Tuning a minibinder against ribosomal protein L30

The starting design is a helical minibinder of 63 residues, modelled against the 50S ribosomal protein L30 of Candidatus Woesearchaeota. All structures and binding effects here are computed estimates, which only experiments could confirm.

Target sequence: MAKKKEISEELKLLKEKVKDGKAILGTERVLKQLRLGNLDRIFLASNCPSEVKKDLTINAGLVGATLIDLELSNEELGVLCKKNFFITVLGIVKE

Starting design: QYNLSDKELEKLENRAMGDEEGFEIVKEALSKYGPFKNARDIKKALRDPKVRDEFIRVVLAYQ

A model of the two together, with the target as the first chain:
């Protein structure tokens, strides 16, 4: 119940940040910016490959970024963000 | 020509069309089977073996 409301709030934040141009889309671009310490948090699609998630988890821990597992597939995340490509990983830029 | 499992094909789809550049490359390469508005439309078109073989060839050429 509380966990479900918290995820809904994170999805609202994600949509807002994509609309404002404050999101990084795509695994390679997210990993690059994450390693530079430029991201506040990262969102992973439910079908994110385990090797990719492992790499992102390690890097997020090193720089103190928050990692959020979504219940949306990369197709659904693409639709949510109104993109014509699949989004497996999404990052929010630090303000 | 290519003999991939459904899971292997899905991995190629997600890798090739996981960003805007990759999607645009695939969309252009498969344009004679188009039009395609998004990656989901291309994924549906891969049910046709001819389209799938061309897709795999394109993806392998850009690695």
């Amino acid at each position: 119940m509380a966990k479900k409301k918290e995820i809904s709030e994170e999805l609202k934040l994600l949509k807002e940040k994509v609309k404002d141009g404050k999101a990084i889309l795509g695994t390679e671009r997210v990993l690059k910016q994450l390693r530079l310490g430029n991201l506040d948090r990262i969102f992973l699609a439910s079908n994110c490959p385990s090797e990719v998630k492992k790499d992102l988890t390690i890097n997020a821990g090193l720089v103190g970024a928050t990692l959020i597992d979504l219940e949306l597939s990369n197709e659904e995340l693409g639709v949510l963000c109104k993109k014509n490509f699949f989004i497996t990983v999404l990052g929010i830029v630090k303000e | 020509q290519y003999n991939l499992s459904d899971k292997e094909l899905e991995k190629l789809e997600n890798r090739a069309m996981g960003d805007e550049e990759g999607f645009e490359i695939v969309k252009e390469a498969l344009s004679k089977y188009g039009p395609f508005k998004n990656a989901r439309d291309i994924k549906k078109a891969l049910r046709d073996p001819k389209v799938r073989d061309e897709f795999i060839r394109v993806v392998l050429a850009y690695q």

The binder sits around the target loop carrying N84, F85 and F86. From its first helix, N14 hydrogen bonds to target N74, while M17 lies against target F86 and forms a backbone hydrogen bond with it. From the second helix, E20 rests on target F85, and F23 on both N84 and F85. The binder's loop residue N38 also meets target N84.

In the third helix, A39 makes a backbone hydrogen bond with target N84 and nestles against F85 and F86. R40 leans on target V79, and K43 forms a salt bridge with target E75. Each mutant is made from the current lead, initially this design, and compared with it.

1. What happens with E to L at position 13, D to T at 19 and K to R at 43? Result: the combination is predicted to be helpful and becomes the current lead. E13 only grazes target F86, whereas L13 packs against it. R43 keeps the salt bridge to target E75 and also reaches F86, while the loop residue T19 stays peripheral. Better burial of the aromatic ring is a plausible reason, though no substitution is tested alone.

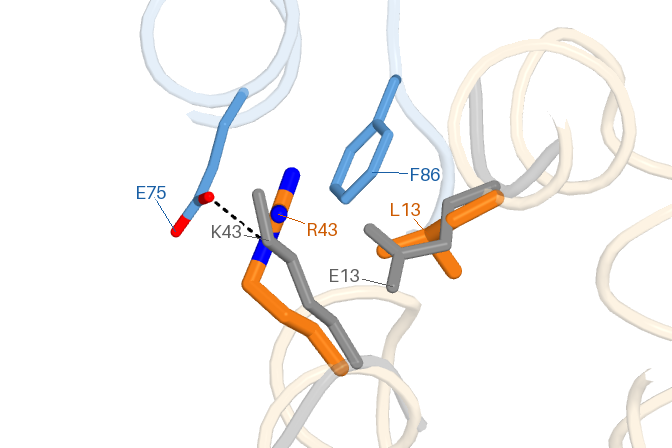
K to R at 43 and E to L at 13 near target E75 and F86, with old side chains gray, new ones orange and target residues blue. The close-ups each come from a single predicted structure, whose polar contacts are dashed; a bond that most other predictions lack is treated as absent in the text.

2. How does the binder respond to E to I at position 20, F to L at 23 and N to K at 38? Result: the calculation strongly disfavors this mutant. The original residues rest on target F85 and N84, and the mutant has no reliable placement. Reshaping so much of the surface that cradles this loop may spoil the fit.

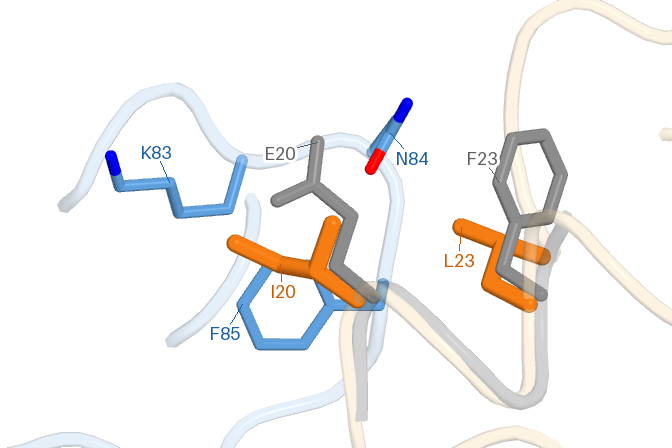
E to I at 20 and F to L at 23, overlaid on the lead's pose near target K83, N84 and F85.

3. What follows from L to F at position 13, G to Q at 18 and R to I at 40? Result: binding is predicted to weaken greatly. F13 still lies against target F86, and Q18, like the glycine, only skims the target. R40 in the lead touches target E75 and V79, but I40 keeps only E75. Losing arginine's reach and charge may matter, as may losing glycine's backbone freedom at the end of the first helix.

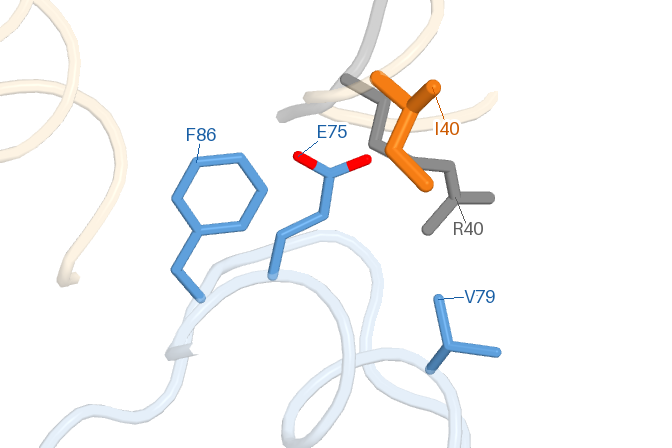
R to I at 40 beside target E75, V79 and F86.

4. What about E to Y at position 20, F to V at 23 and R to N at 40? Result: by the model, this mutant is far less likely to bind. The old residues meet target F85, N84, E75 and V79, but the new pose is too uncertain to read. Valine and asparagine are shorter and less suited to helices than the residues they replace, which could contribute.

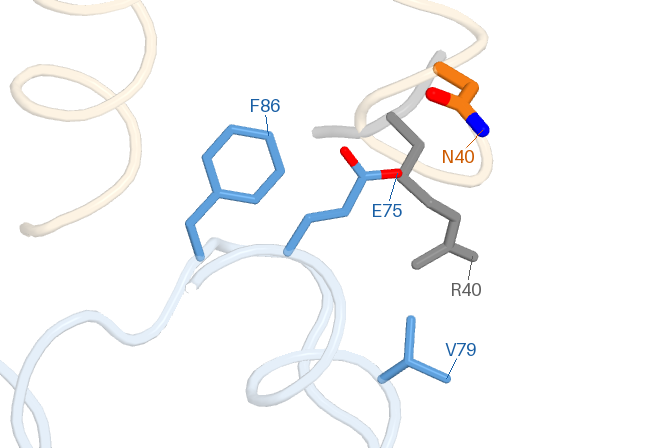
R to N at 40, overlaid on the lead's pose near target E75, V79 and F86.

5. Where do N to Q at position 14, G to T at 22 and R to K at 43 take the design? Result: the set is predicted to be harmful. Q14 keeps the hydrogen bond to target N74 and adds contact with F86, and position 22 still has no steady partner. K43 holds the salt bridge to target E75, but both it and L13 lose F86. Binder F23 and A39 gain target F85, and E24 gains a hydrogen bond to N84, so the contacts give no clear explanation.

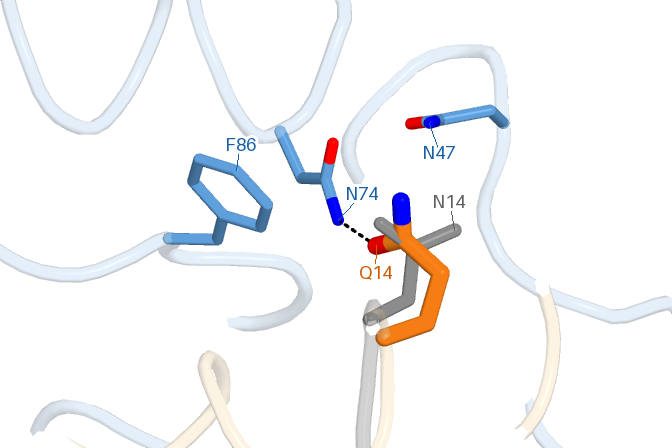
N to Q at 14 among target N47, N74 and F86.

6. What is the effect of F to Q at position 23, N to R at 38 and A to M at 39? Result: a large loss of binding is predicted, and the lead stands. All the original residues engage target N84, with A39 doing so through its backbone. The model cannot place the mutant with confidence. With the backbones so close, methionine may not fit where alanine does.

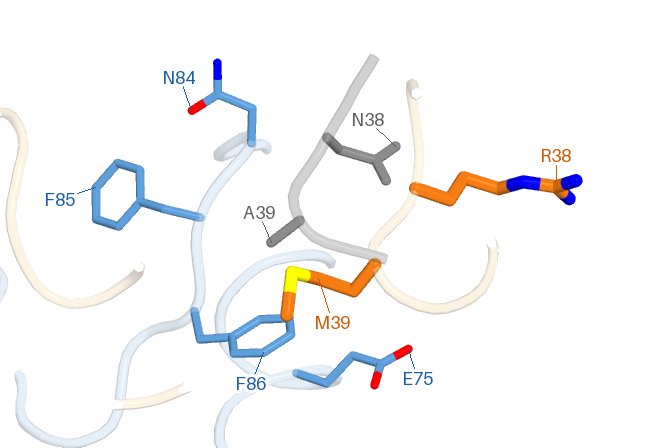
A to M at 39 and N to R at 38, overlaid on the lead's pose near target N84, F85 and F86.

7. How do T to M at position 19, E to T at 20 and R to Q at 40 fare? Result: they are heavily disfavored by the calculation. No dependable pose emerges. In the lead, T19 is marginal, while E20 lies on target F85 and R40 on E75 and V79. Threonine's shorter reach or the loss of positive charge near E75 could be responsible.

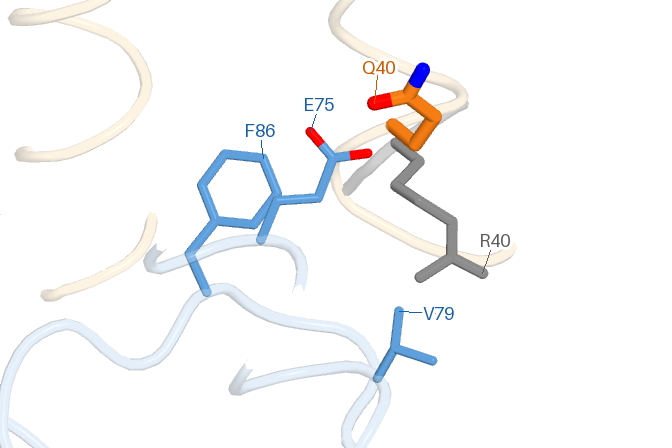
R to Q at 40, overlaid on the lead's pose near target E75, V79 and F86.

8. What comes of L to W at position 13, T to Y at 19 and A to F at 39? Result: this trio is predicted to be very harmful. Large rings replace smaller side chains next to target F85 and F86, and the binder's position becomes uncertain. Crowding is a reasonable guess, especially at the backbone contact between A39 and target N84.

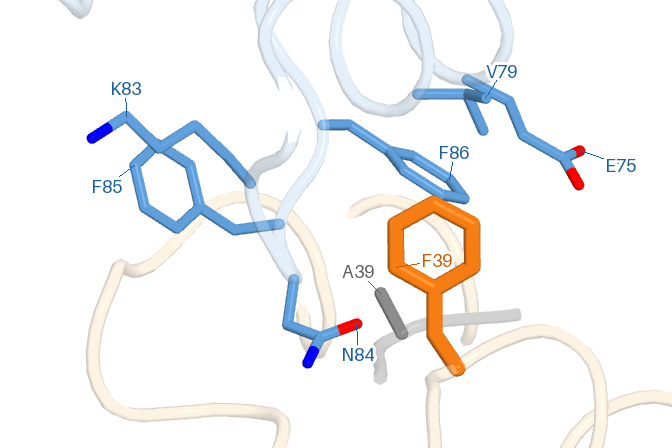
A to F at 39 near target N84, F85 and F86.

9. What does the model make of T to I at position 19, E to Q at 20 and K to E at 37? Result: it rates the mutant much less likely to bind. Q20 still rests on target F85, and the loop positions 19 and 37 remain at the fringe. Binder R40 slips off target V79, but that seems too little to explain the drop. Altered charge could play a part.

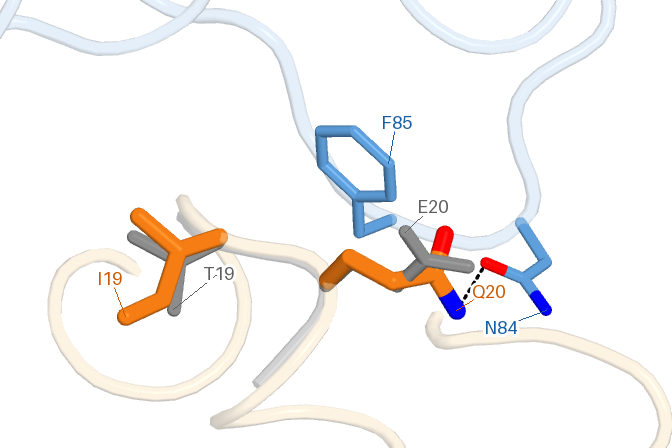
E to Q at 20 and T to I at 19 beside target N84 and F85.

10. What happens with L to N at position 13, E to V at 20 and R to K at 43? Result: predicted binding weakens sharply. The polar N13 hardly reaches target F86, and K43 leaves that ring while keeping its salt bridge to E75. V20 stays on target F85, and binder E21 gains a salt bridge with target R29. The new ion pair apparently cannot offset the other changes, including thinner cover for F86.

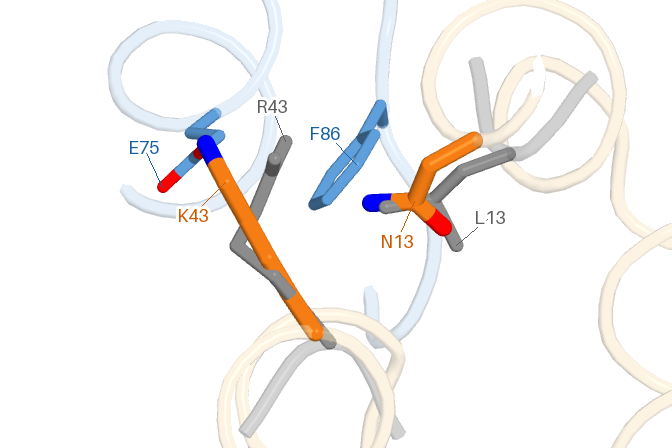
R to K at 43 and L to N at 13 near target E75 and F86.

11. And L to F at position 9, N to Q at 14 and K to R at 27? Result: the calculation disfavors them by a wide margin. Positions 9 and 27 have no steady target contact before or after. Q14 abandons target N74, bonding instead to the backbone of N47 and touching P49. Binder A39 gains target F85 while R40 loses V79. Since Q14 keeps N74 in mutant 5, its partner seems to depend on the accompanying substitutions.

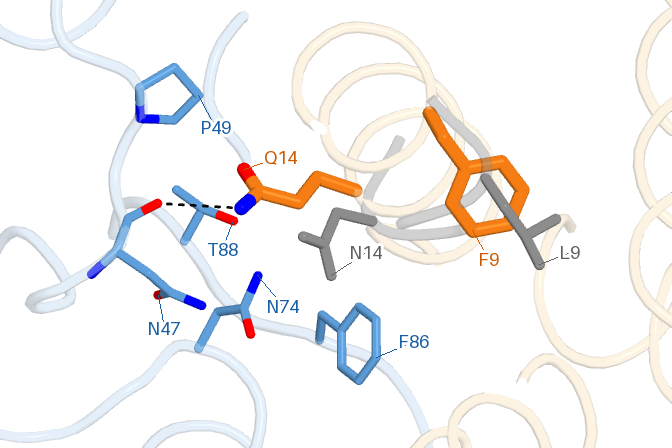
N to Q at 14 and L to F at 9 with target N47, P49, N74 and F86.

12. How does the design take N to R at position 14, E to D at 20 and K to R at 37? Result: it is far less likely to bind, by the model, and has no trustworthy pose. Arginine may be too long to copy the bond from N14 to target N74. Aspartate keeps the charge of E20 but offers less chain to lay on target F85. K37 is only marginally involved to begin with.

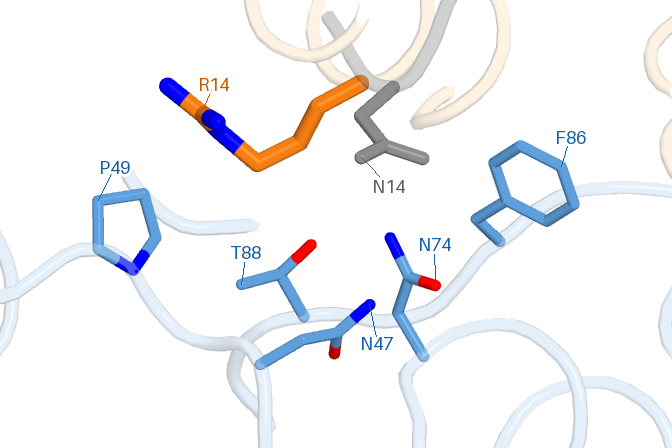
N to R at 14 near target N47, P49, N74 and F86.

13. What follows from L to M at position 13, N to L at 14 and T to N at 19? Result: these substitutions are predicted to weaken binding severely. L14 touches target P49, N74 and F86, but its side chain cannot hydrogen bond. M13 only brushes target F86, and N19 stays peripheral. Binder K11 gains a salt bridge to target E51, and A39 and R43 add packing. These gains seem a poor trade for the N74 bond and the fit of L13.

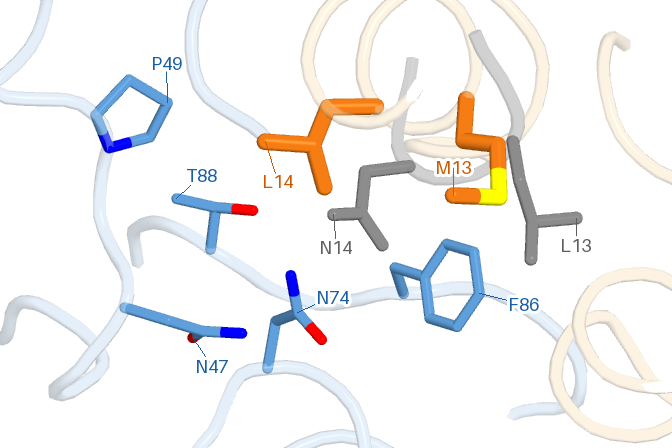
N to L at 14 and L to M at 13 with target P49, N74 and F86.

14. What about K to E at position 11, N to E at 14 and A to P at 39? Result: the predicted harm is large, and the model finds no convincing placement. K11 has no steady partner in the lead, but N14 and A39 hydrogen bond to target N74 and N84. Proline lacks a backbone amide hydrogen, so it could disrupt the backbone pairing with N84.

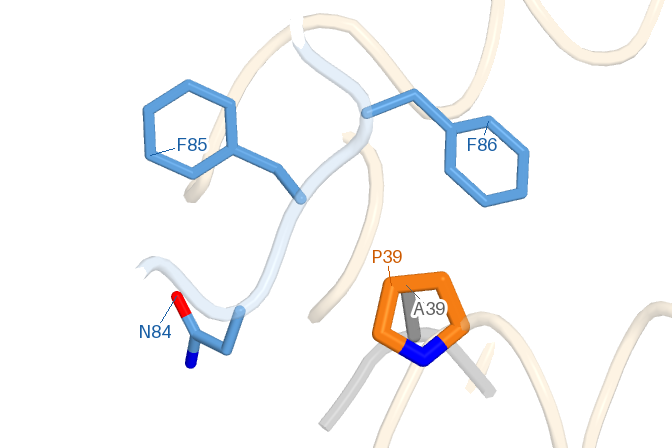
A to P at 39 beside target N84, F85 and F86.

15. How do L to V at position 13, E to Q at 20 and R to A at 40 compare with the lead? Result: the mutant is strongly disfavored by the calculation. Q20 keeps target F85 and adds a hydrogen bond to N84. However, V13 scarcely meets target F86, and A40 loses V79 and only grazes E75 and F86. The shorter side chains probably leave gaps.

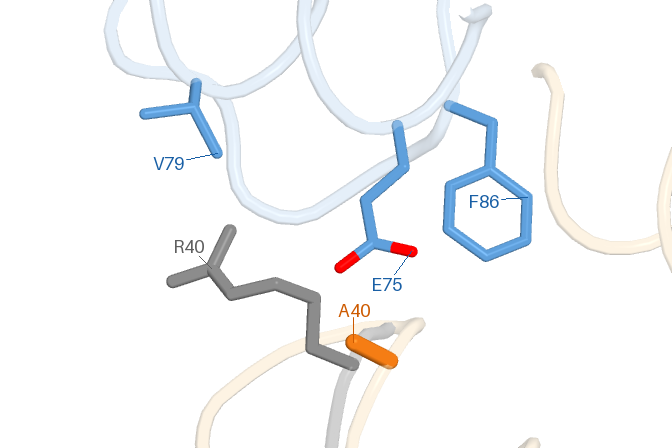
R to A at 40 near target E75, V79 and F86.

16. What is the effect of T to N at position 19, E to N at 24 and R to K at 43? Result: the set is predicted to strengthen binding and becomes the current lead. N19 lightly touches target F85 and now F86, while N24 gives up a faint contact with N84. K43 no longer reaches target F86 but both packs against E75 and keeps the salt bridge, as R40 withdraws from E75. These shifts do not clearly explain the gain. N19 and K43 each appear in disfavored mutants too, so the credit belongs to the combination.

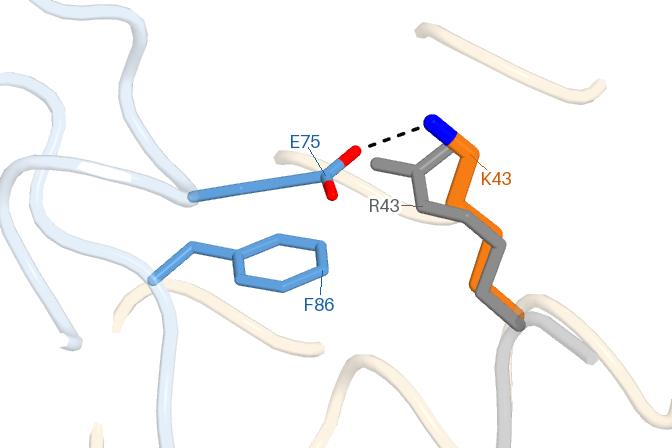
R to K at 43 beside target E75 and F86.

Mutant 16 is the best design overall, with a confidently modelled interface and a far better binding prediction than the start. It carries E to L at position 13, D to N at 19 and E to N at 24, with position 43 back to lysine.

Final design: QYNLSDKELEKLLNRAMGNEEGFNIVKEALSKYGPFKNARDIKKALRDPKVRDEFIRVVLAYQ

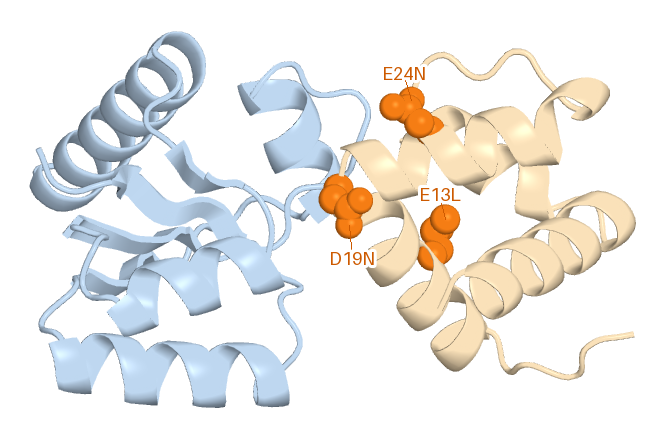
The final complex, with the target pale blue, the binder pale orange and side chains that differ from the start as orange spheres.

For this target, the predictions favor a binder that closely wraps the loop from N84 to F86. Binder M17 and a small residue at 39 supply backbone hydrogen bonds and, with leucine at 13, nonpolar cover for target F86. E20 lies on target F85, while F23 and N38 flank N84. Outside that loop, the favored designs use asparagine at 14 to bond with target N74 and a positive side chain at 43 to pair with E75.

The predictions argue against bulk or proline at 39, against exchanging leucine at 13, and against replacing N14, E20, F23 or R40, although R40 is not among the final design's main contacts. Because substitutions always come in groups, these preferences are inferences. Extra contacts at the rim do not by themselves improve predicted binding, so the calculation favors preserving the central fit.